# Tuning an antibody against an Acidovorax HPF/RaiA protein

The surface our antibody covers is made of helices and a short loop, with hydrophobic side chains lying next to a pair of arginines. It belongs to an HPF/RaiA family ribosome-associated protein from an unclassified Acidovorax.

Here is the target: MQIFFQSRHPEATAMRDTVDRRVRFVLRRLSAQVPRADIQLADVNGPRGGVDKRCRIELRTDGAGPVVVSSVARDWLTALDEALARAARHVLRVWRRANAARRPSRRLPETGP

And here is the starting antibody Fv: VH: EVQLVQSGAEVKKPGASVKVSCKASGYSFTNNDMHWVRQAPGQGLEWIGYIIAGSGIITYRRKFQGRVTMTADTSTSTVYMELSSLRSEDTAVYYCARGDFESLLATGMDYWGQGTLVTVSS VL: DVQVTQSPSSLSASVGDRVTITCRSSQSVENILNKNGLSWYLHKPGKAPQLLIYEASTRLSGVPDRFSGSGSGTDFTLTISSLQPEDFATYYCQQLRDGQWTFGQGTKVEIK

The predicted pose of the binder on its target:
């Protein structure tokens, strides 16, 4: 899995290694199905008195199309973790559907494949 | 059914290396964590690290960084743990254990190998 | 330098007793999916450890319902509601934090 990190904000740019480690850990069991992750950190609301940190994550999945999520929080790590949790839940759901379709039935999904 | 079968007991001298194998069957070998855990005589359980065979992602406990190497052979569904520069305190039973495949972040190790005794004596 | 403290170190109890074992972490083990990275194991001499509870309170399939886990954040409890003769063992908690798995020091349960 290749991780591409982008930010114009100096404080966020210093977090490159933290972002890399958190993304690799959360997606470690799905890394074969997620060859590429694009992570963007930006400050989107500074003039309004609140400082809003946005994390956008785009995951390239193996044959399932991209997963794109975004979260806004007061600090960088919270924005990252919330976006990463959303991305992980989506990829896991996609992975479980694909895995169930390829194997002899273990159980029927609630909605079906 | 999930099975983890480990290699047999080993006796080593201080300063040597040991390589323990764990052959897996009955589940998706390439996408799950394979952990190594040891227990020295009279001591508790100690986590060593894990590997994900398909991706080659590895994490070691910091205490073992530089002395442990984990590898996997997907063609035989076998994980290896090599511990170098052995000391008498490395005498322990070494277990392989599967992480829960359905959970991304859960800490469950639901299937365990039978254990491999490694004895380090002069 | 994270510590996982398990108590008591040992206890003796009779068949039918309620047994409570605690596990405390120096930092929260709640992960980004709002699950507590905390599991409980049973370990008997000469056998591999057996998973009982994961995610603090989820019982592994096939584990008797007399075993239950509770707690969140830093403080966790394993309860055996009615101790059976086969429950003689050492019990371990294990936490996941920052990609590291750490066992407690263990609690030996001796049946009188």
């Amino acid at each position: 899995m290749q991780i591409f990190f982008q930010s114009r904000h100096p404080e966020a740019t210093a977090m490159r290694d933290t972002v890399d480690r958190r993304v690799r850990f959360v997606l470690r069991r799905l890394s074969a199905q997620v060859p590429r992750a694009d992570i963007q950190l930006a400050d989107v609301n500074g003039p309004r008195g609140g400082v809003d940190k946005r994390c956008r994550i785009e995951l390239r999945t193996d044959g399932a199309g991209p997963v794109v999520v975004s979260s806004v929080a007061r600090d960088w790590l919270t924005a990252l973790d919330e976006a990463l949790a959303r991305a992980a839940r989506h990829v896991l759901r996609v992975w479980r559907r694909a895995n169930a379709a390829r194997r002899p039935s273990r159980r029927l999904p609630e909605t079906g494949p | 059914e999930v099975q983890l079968v480990q290699s047999g007991a080993e006796v080593k001298k201080p300063g040597a290396s040991v390589k323990v194998s764990c052959k897996a069957s009955g589940y998706s070998f390439t996408n799950n964590d394979m952990h190594w855990v040891r227990q020295a005589p009279g001591q508790g359980l100690e986590w060593i690290g894990y590997i994900i065979a398909g991706s080659g992602i590895i994490t070691y406990r910091r205490k073992f960084q530089g002395r442990v190497t984990m590898t996997a052979d997907t063609s035989t569904s076998t994980v290896y743990m090599e511990l170098s520069s052995l000391r008498s305190e490395d005498t322990a039973v070494y277990y392989c254990a599967r992480g829960d495949f359905e959970s991304l972040l859960a800490t469950g190790m639901d299937y365990w190998g039978q254990g491999t005794l490694v004895t380090v004596s002069s | 330098d994270v510590q996982v403290t398990q108590s008591p170190s040992s206890l003796s109890a009779s068949v039918g007793d309620r047994v409570t074992i605690t596990c405390r972490s120096s930092q929260s083990v709640e992960n980004i999916l709002n699950k507590n990275g905390l599991s409980w194991y049973l370990h008997k001499p000469g056998k591999a450890p057996q998973l009982l509870i994961y995610e603090a309170s989820t019982r592994l399939s096939g584990v008797p319902d007399r075993f239950s886990g509770s707690g969140s954040g830093t403080d966790f409890t394993l309860t055996i509601s009615s101790l059976q003769p086969e429950d003689f063992a050492t019990y371990y908690c294990q936490q996941l934090r920052d990609g590291q798995w750490t066992f407690g020091q263990g609690t030996k349960v001796e049946i009188k």

Numbering runs sequentially along each chain. Nothing here is measured: the structures are predicted, and each substitution's effect is inferred from how a model rates the interface.

At the start, heavy-chain Asp33 forms salt bridges with target Arg28 and Arg29 in the loop. The third heavy-chain binding loop, CDR-H3, joins the light chain in covering helical target residues such as Phe25, Val26, Ala85 and Ala88. Each round alters the baseline, meaning the best design so far, and is judged against it.

1. We begin with light-chain Leu96 to Lys, in CDR-L3, where the leucine rests against target Phe25. This is predicted to diminish binding, so we keep the leucine. The model cannot place the variant with confidence, but a charged side chain is probably a poor substitute in this hydrophobic contact.

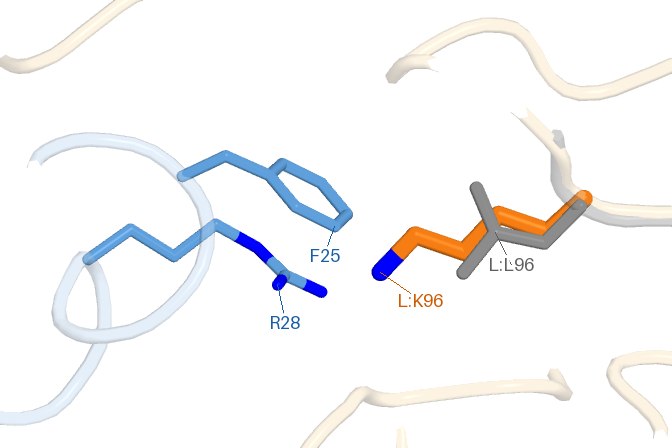
Light-chain Leu96 to Lys is overlaid on the baseline pose, with the old side chain gray, the new one orange, and target Phe25 and Arg28 blue. Only one of the repeated predictions is pictured each time, with dashes for its possible hydrogen bonds; only those that persist from model to model count as bonds in the text.

2. Next is light-chain Asn34 to Ser, in CDR-L1, where the asparagine grazes target Arg89. The prediction is a boost in binding, and Ser34 enters the baseline. The serine has no lasting contact, but the antibody shifts: heavy-chain Ser28 now touches and hydrogen-bonds to target Asn99, and heavy-chain Asn32 hydrogen-bonds to target Arg29. The smaller residue may help by letting the antibody settle differently.

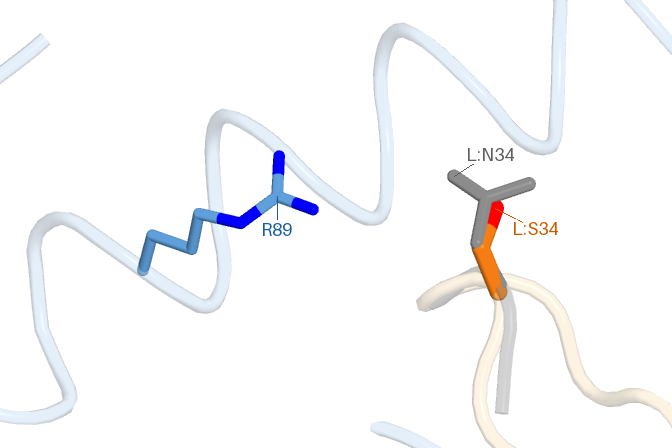
Light-chain Asn34 to Ser is shown with target Arg89.

3. Heavy-chain Asp110 to Thr changes a CDR-H3 residue that makes no consistent contact with the target. Binding is predicted to diminish, and Asp110 stays. Threonine makes none either, while heavy-chain Ser28 stops packing against target Asn99. The effect may be indirect, through the shape of the loop.

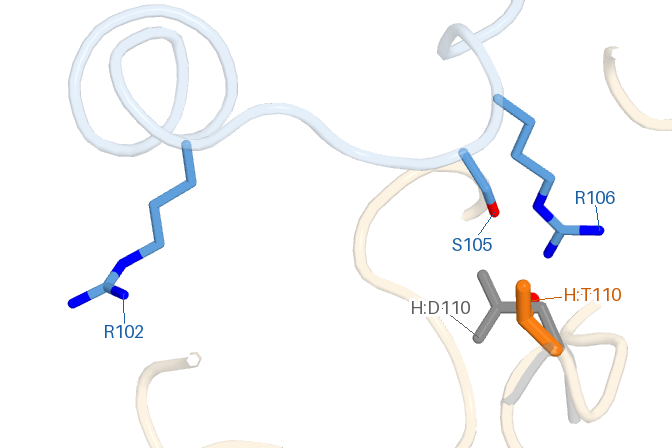
Heavy-chain Asp110 to Thr appears with target Arg102, Ser105 and Arg106.

4. Now take heavy-chain Leu105 to Asn. This CDR-H3 leucine lies against target Phe25 and Val26 and has a backbone hydrogen bond to target Arg28. The substitution is predicted to diminish binding sharply, so we set it aside. No reliable pose emerges; asparagine is close to leucine in size but likely too polar for this patch.

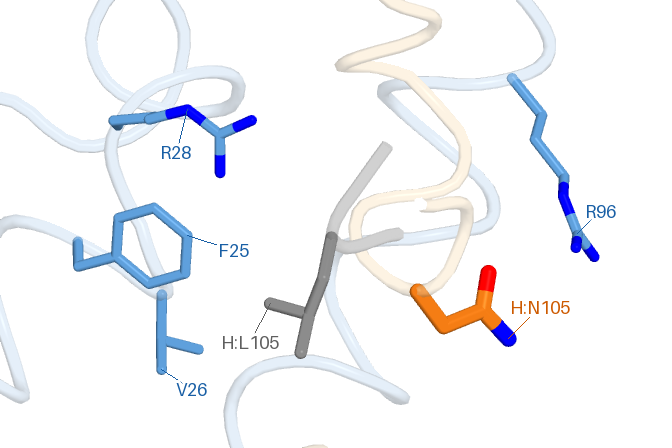
Heavy-chain Leu105 to Asn is overlaid on the baseline pose, with target Phe25, Val26, Arg28 and Arg96.

5. At the base of CDR-H3 we try heavy-chain Gly99 to Ile, where the glycine just brushes target Arg29. Predicted binding is greatly diminished, and the baseline stands. The model finds no convincing placement. A bulky, branched side chain may crowd the loop or restrict a backbone that needs glycine's freedom.

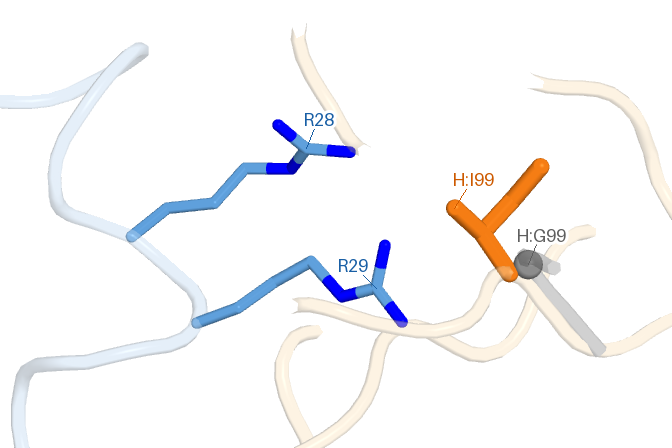
Heavy-chain Gly99 to Ile is overlaid on the baseline pose, with target Arg28 and Arg29.

6. This round pairs heavy-chain Phe101 to Glu with heavy-chain Ala106 to Gly, both in CDR-H3. The phenylalanine leans on target Trp95, Asn99 and Arg102, and the alanine on target Arg29. Together they are predicted to boost binding, and both carry forward. In a shifted pose, Glu101 has a backbone hydrogen bond to target Arg96, Gly106 skims target Arg28 and Arg29, and heavy-chain Leu104 reaches target Arg89. An acid may suit these arginine-rich surroundings, and glycine may ease the fit, but we cannot credit either alone.

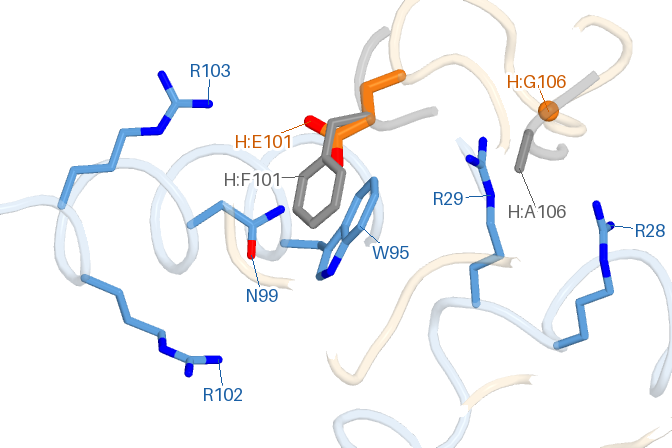
Heavy-chain Phe101 to Glu and Ala106 to Gly are shown with target Arg28, Arg29, Trp95, Asn99, Arg102 and Arg103.

7. Next door is heavy-chain Asp100 to Gln. The aspartate has a backbone hydrogen bond to target Arg29. The model predicts diminished binding, so Asp100 remains. Glutamine preserves that bond, though heavy-chain Leu104 loses target Arg89. Giving up a negative charge near a positive surface is a plausible cost.

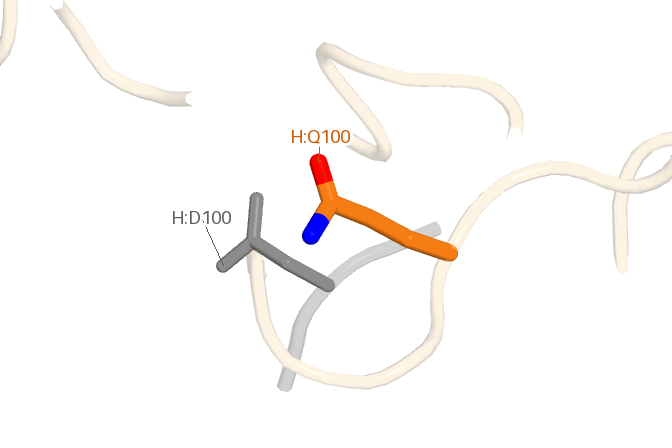
Heavy-chain Asp100 to Gln is shown with no target residue near enough to draw.

8. Consider heavy-chain Leu104 to Ile. This CDR-H3 leucine sits against target Ala85, Ala88 and Arg89, with a backbone hydrogen bond to target Arg29. Predicted binding is essentially unchanged, and we stay with leucine. Isoleucine keeps the bond and meets target Arg89 and Leu92, suggesting that the site accepts another aliphatic residue of the same size.

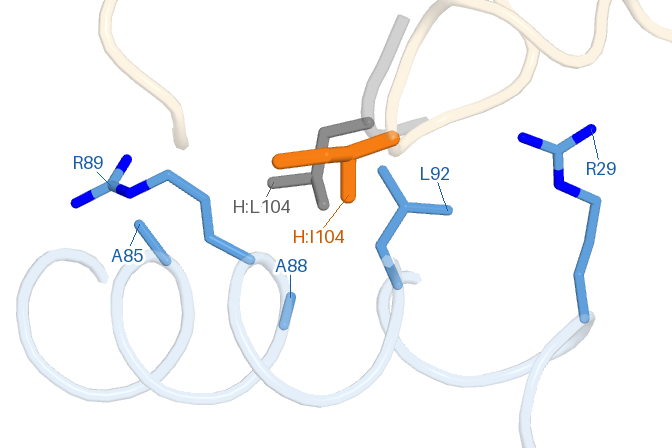
Heavy-chain Leu104 to Ile appears among target Arg29, Ala85, Ala88, Arg89 and Leu92.

9. In CDR-H1, heavy-chain Tyr27 to Asn replaces a ring with no stable target contact. Binding is predicted to stay about level, and the baseline is kept. Asparagine likewise finds no partner. Heavy-chain Leu104 loses target Arg89 here too, so that contact seems to matter little by itself.

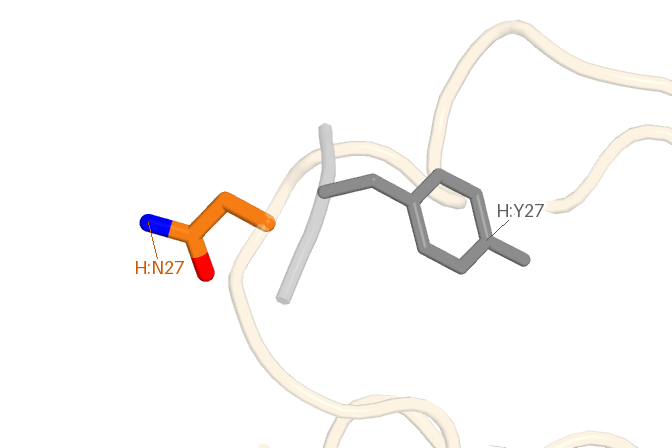
Heavy-chain Tyr27 to Asn is shown with the old binder overlaid on the new pose and no target residue in range.

10. Back in CDR-H3, we combine heavy-chain Glu102 to Gln with heavy-chain Leu104 to Trp. The glutamate has a backbone hydrogen bond to target Arg96, and the leucine contacts target Arg29, Ala85, Ala88 and Arg89. The pair is predicted to diminish binding, and neither is adopted. The pose moves and Gln102 has no persistent contact, while Trp104 hydrogen-bonds to the backbone of target Val26 and lies against target Leu30, Ala88, Val91 and Leu92. Lost charge, added bulk or both could be responsible.

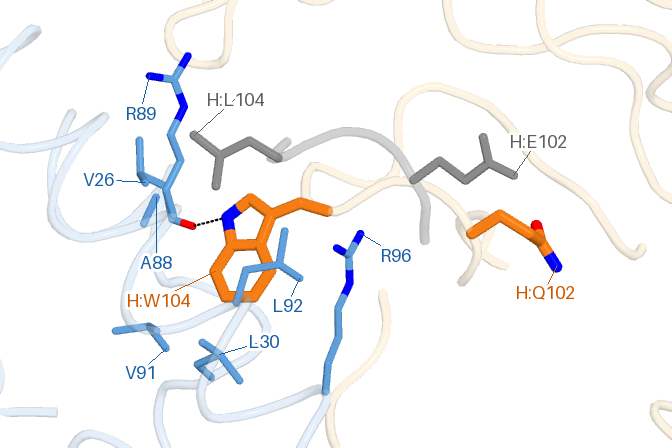
Heavy-chain Glu102 to Gln and Leu104 to Trp are shown with target Val26, Leu30, Ala88, Arg89, Val91, Leu92 and Arg96.

11. We turn to CDR-H2 for heavy-chain Tyr50 to Met, where the tyrosine presses against target Arg28. Modelled binding diminishes, so the tyrosine stays. Methionine only just reaches that arginine; light-chain Trp101 now contacts it, and heavy-chain Leu104 loses target Arg89. A flat aromatic ring probably supports arginine better than a flexible chain does.

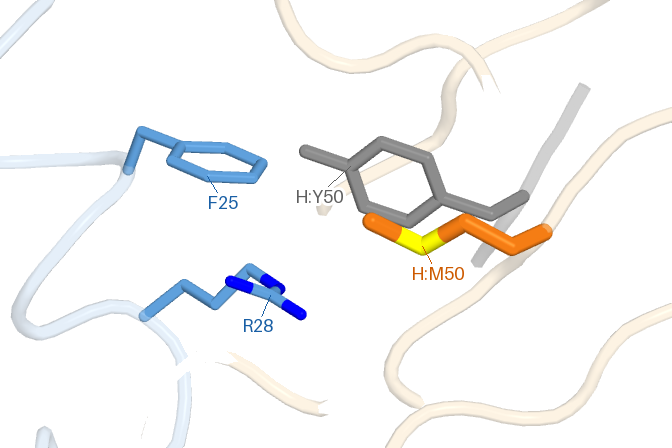
Heavy-chain Tyr50 to Met appears beside target Phe25 and Arg28.

12. Heavy-chain Gly99 to Leu revisits the glycine that brushes target Arg29. It is predicted to diminish binding, and we retain glycine. Leucine makes only glancing contact with target Arg28 and Arg29, while heavy-chain Leu104 trades target Arg89 for Leu30. Both larger residues tried here fare poorly, which suggests limited room or a need for flexibility.

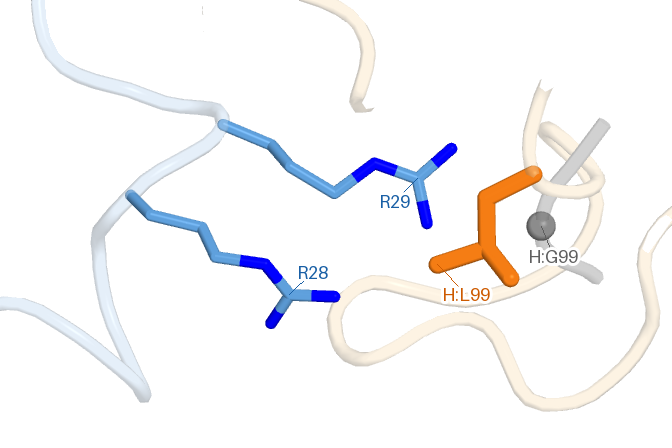
Heavy-chain Gly99 to Leu is shown with target Arg28 and Arg29.

13. Now heavy-chain Leu104 to Trp comes alone, replacing the leucine that contacts target Arg29, Ala85, Ala88 and Arg89. Diminished binding is the prediction, and Leu104 stays. Tryptophan rests on target Leu30 and Leu92 in an altered pose. Heavy-chain Asp33 gains a salt bridge to target Arg29, but heavy-chain positions 103 and 104 lose their backbone hydrogen bonds to it, and heavy-chain Leu105 leaves target Val26. The large ring seems to displace the loop, which may also have contributed in round 10.

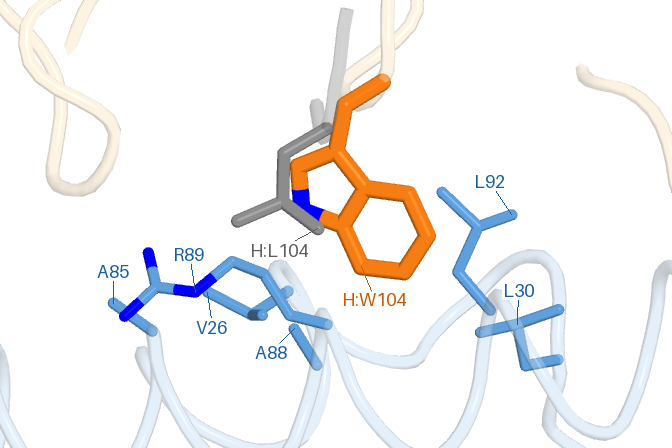
Heavy-chain Leu104 to Trp appears among target Val26, Leu30, Ala85, Ala88, Arg89 and Leu92.

14. Heavy-chain Asp33 to Glu lengthens the CDR-H1 acid that forms a salt bridge with target Arg28. This is predicted to diminish binding severely, so the aspartate remains. We have no trustworthy pose to inspect. Since the charge is the same, the extra methylene probably spoils the geometry of the bridge.

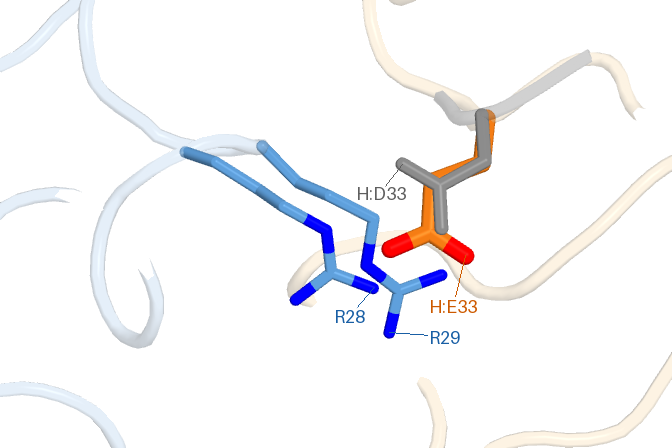
Heavy-chain Asp33 to Glu is overlaid on the baseline pose, with target Arg28 and Arg29.

15. Light-chain Asn31 to Arg changes a CDR-L1 residue with no regular target contact. The substitution is predicted to boost binding and joins the baseline. Arg31 has a backbone hydrogen bond to target Arg22, and heavy-chain Gly106 gains one to target Arg28. Heavy-chain Thr107 and light-chain Ile32 close onto target Phe25, while heavy-chain Leu104 releases target Arg89. The benefit likely comes from these small adjustments, as no salt bridge to the new charge appears.

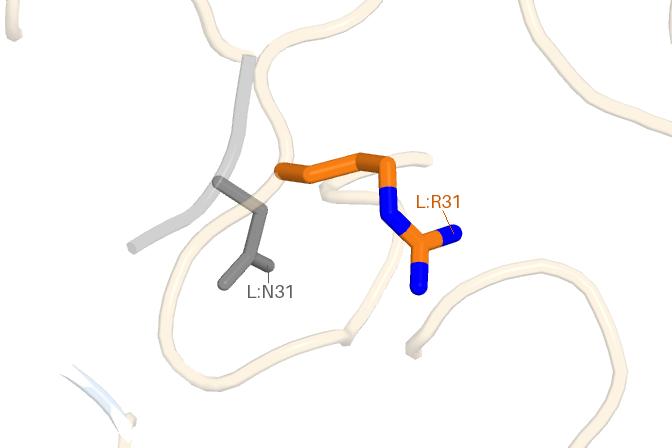
Light-chain Asn31 to Arg is shown with the old binder overlaid on the new pose and no target residue close enough to draw.

16. In CDR-L3, light-chain Trp101 to Phe shrinks a ring that lies against target Phe25. Predicted binding holds roughly steady, and we keep tryptophan. Phenylalanine makes no sustained contact, and heavy-chain Ile52 loses target Arg29, so these contacts appear dispensable here.

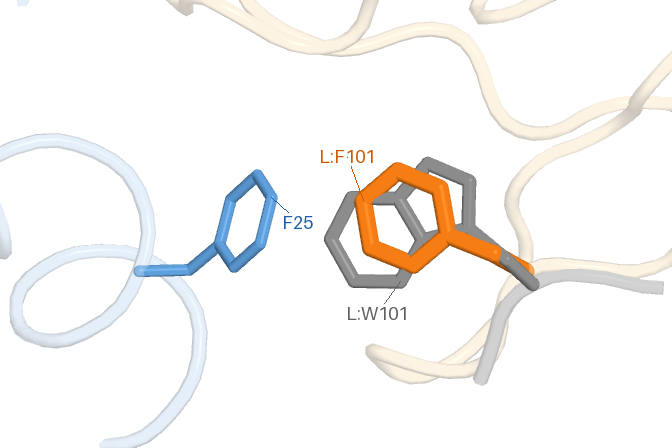
Light-chain Trp101 to Phe appears beside target Phe25.

The best design overall is the baseline from round 15. It carries light-chain Asn31 to Arg and Asn34 to Ser, with heavy-chain Phe101 to Glu and Ala106 to Gly. Together these are predicted to boost binding greatly over the start, and the interface is modelled with confidence.

Here is its sequence: VH: EVQLVQSGAEVKKPGASVKVSCKASGYSFTNNDMHWVRQAPGQGLEWIGYIIAGSGIITYRRKFQGRVTMTADTSTSTVYMELSSLRSEDTAVYYCARGDEESLLGTGMDYWGQGTLVTVSS VL: DVQVTQSPSSLSASVGDRVTITCRSSQSVERILSKNGLSWYLHKPGKAPQLLIYEASTRLSGVPDRFSGSGSGTDFTLTISSLQPEDFATYYCQQLRDGQWTFGQGTKVEIK

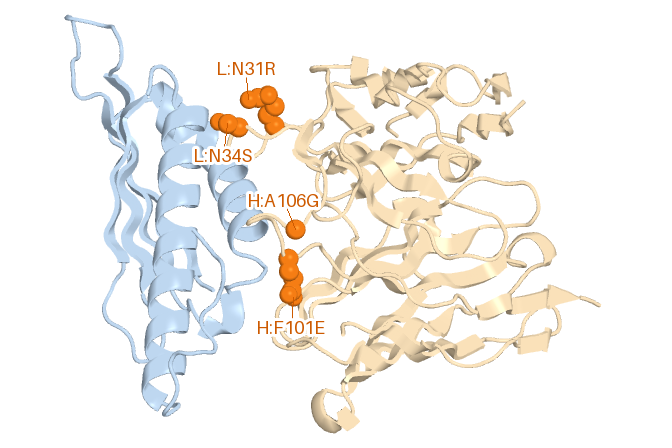
The whole final complex shows the target in pale blue, the antibody in pale orange, and side chains that differ from the start as orange spheres.

So what does this target want from a binder? Around target Arg28 and Arg29, the predictions favor a short acid at heavy-chain 33, an aromatic ring at heavy-chain 50, and a CDR-H3 close enough for backbone hydrogen bonds. In that loop they favor Gly99, Asp100 and Asp110, and the combination of Glu101 with Gly106.

On the helices, they favor hydrophobic cover: heavy-chain Leu105 and light-chain Leu96 over the patch of target Phe25 and Val26, and leucine or isoleucine at heavy-chain 104. Light-chain Arg31 and Ser34 seem to help the antibody settle, while light-chain 101 accepts tryptophan or phenylalanine. The predictions argue against polar replacements for the leucines over that patch, bulk at heavy-chain 99, tryptophan at heavy-chain 104, and a longer acid at heavy-chain 33.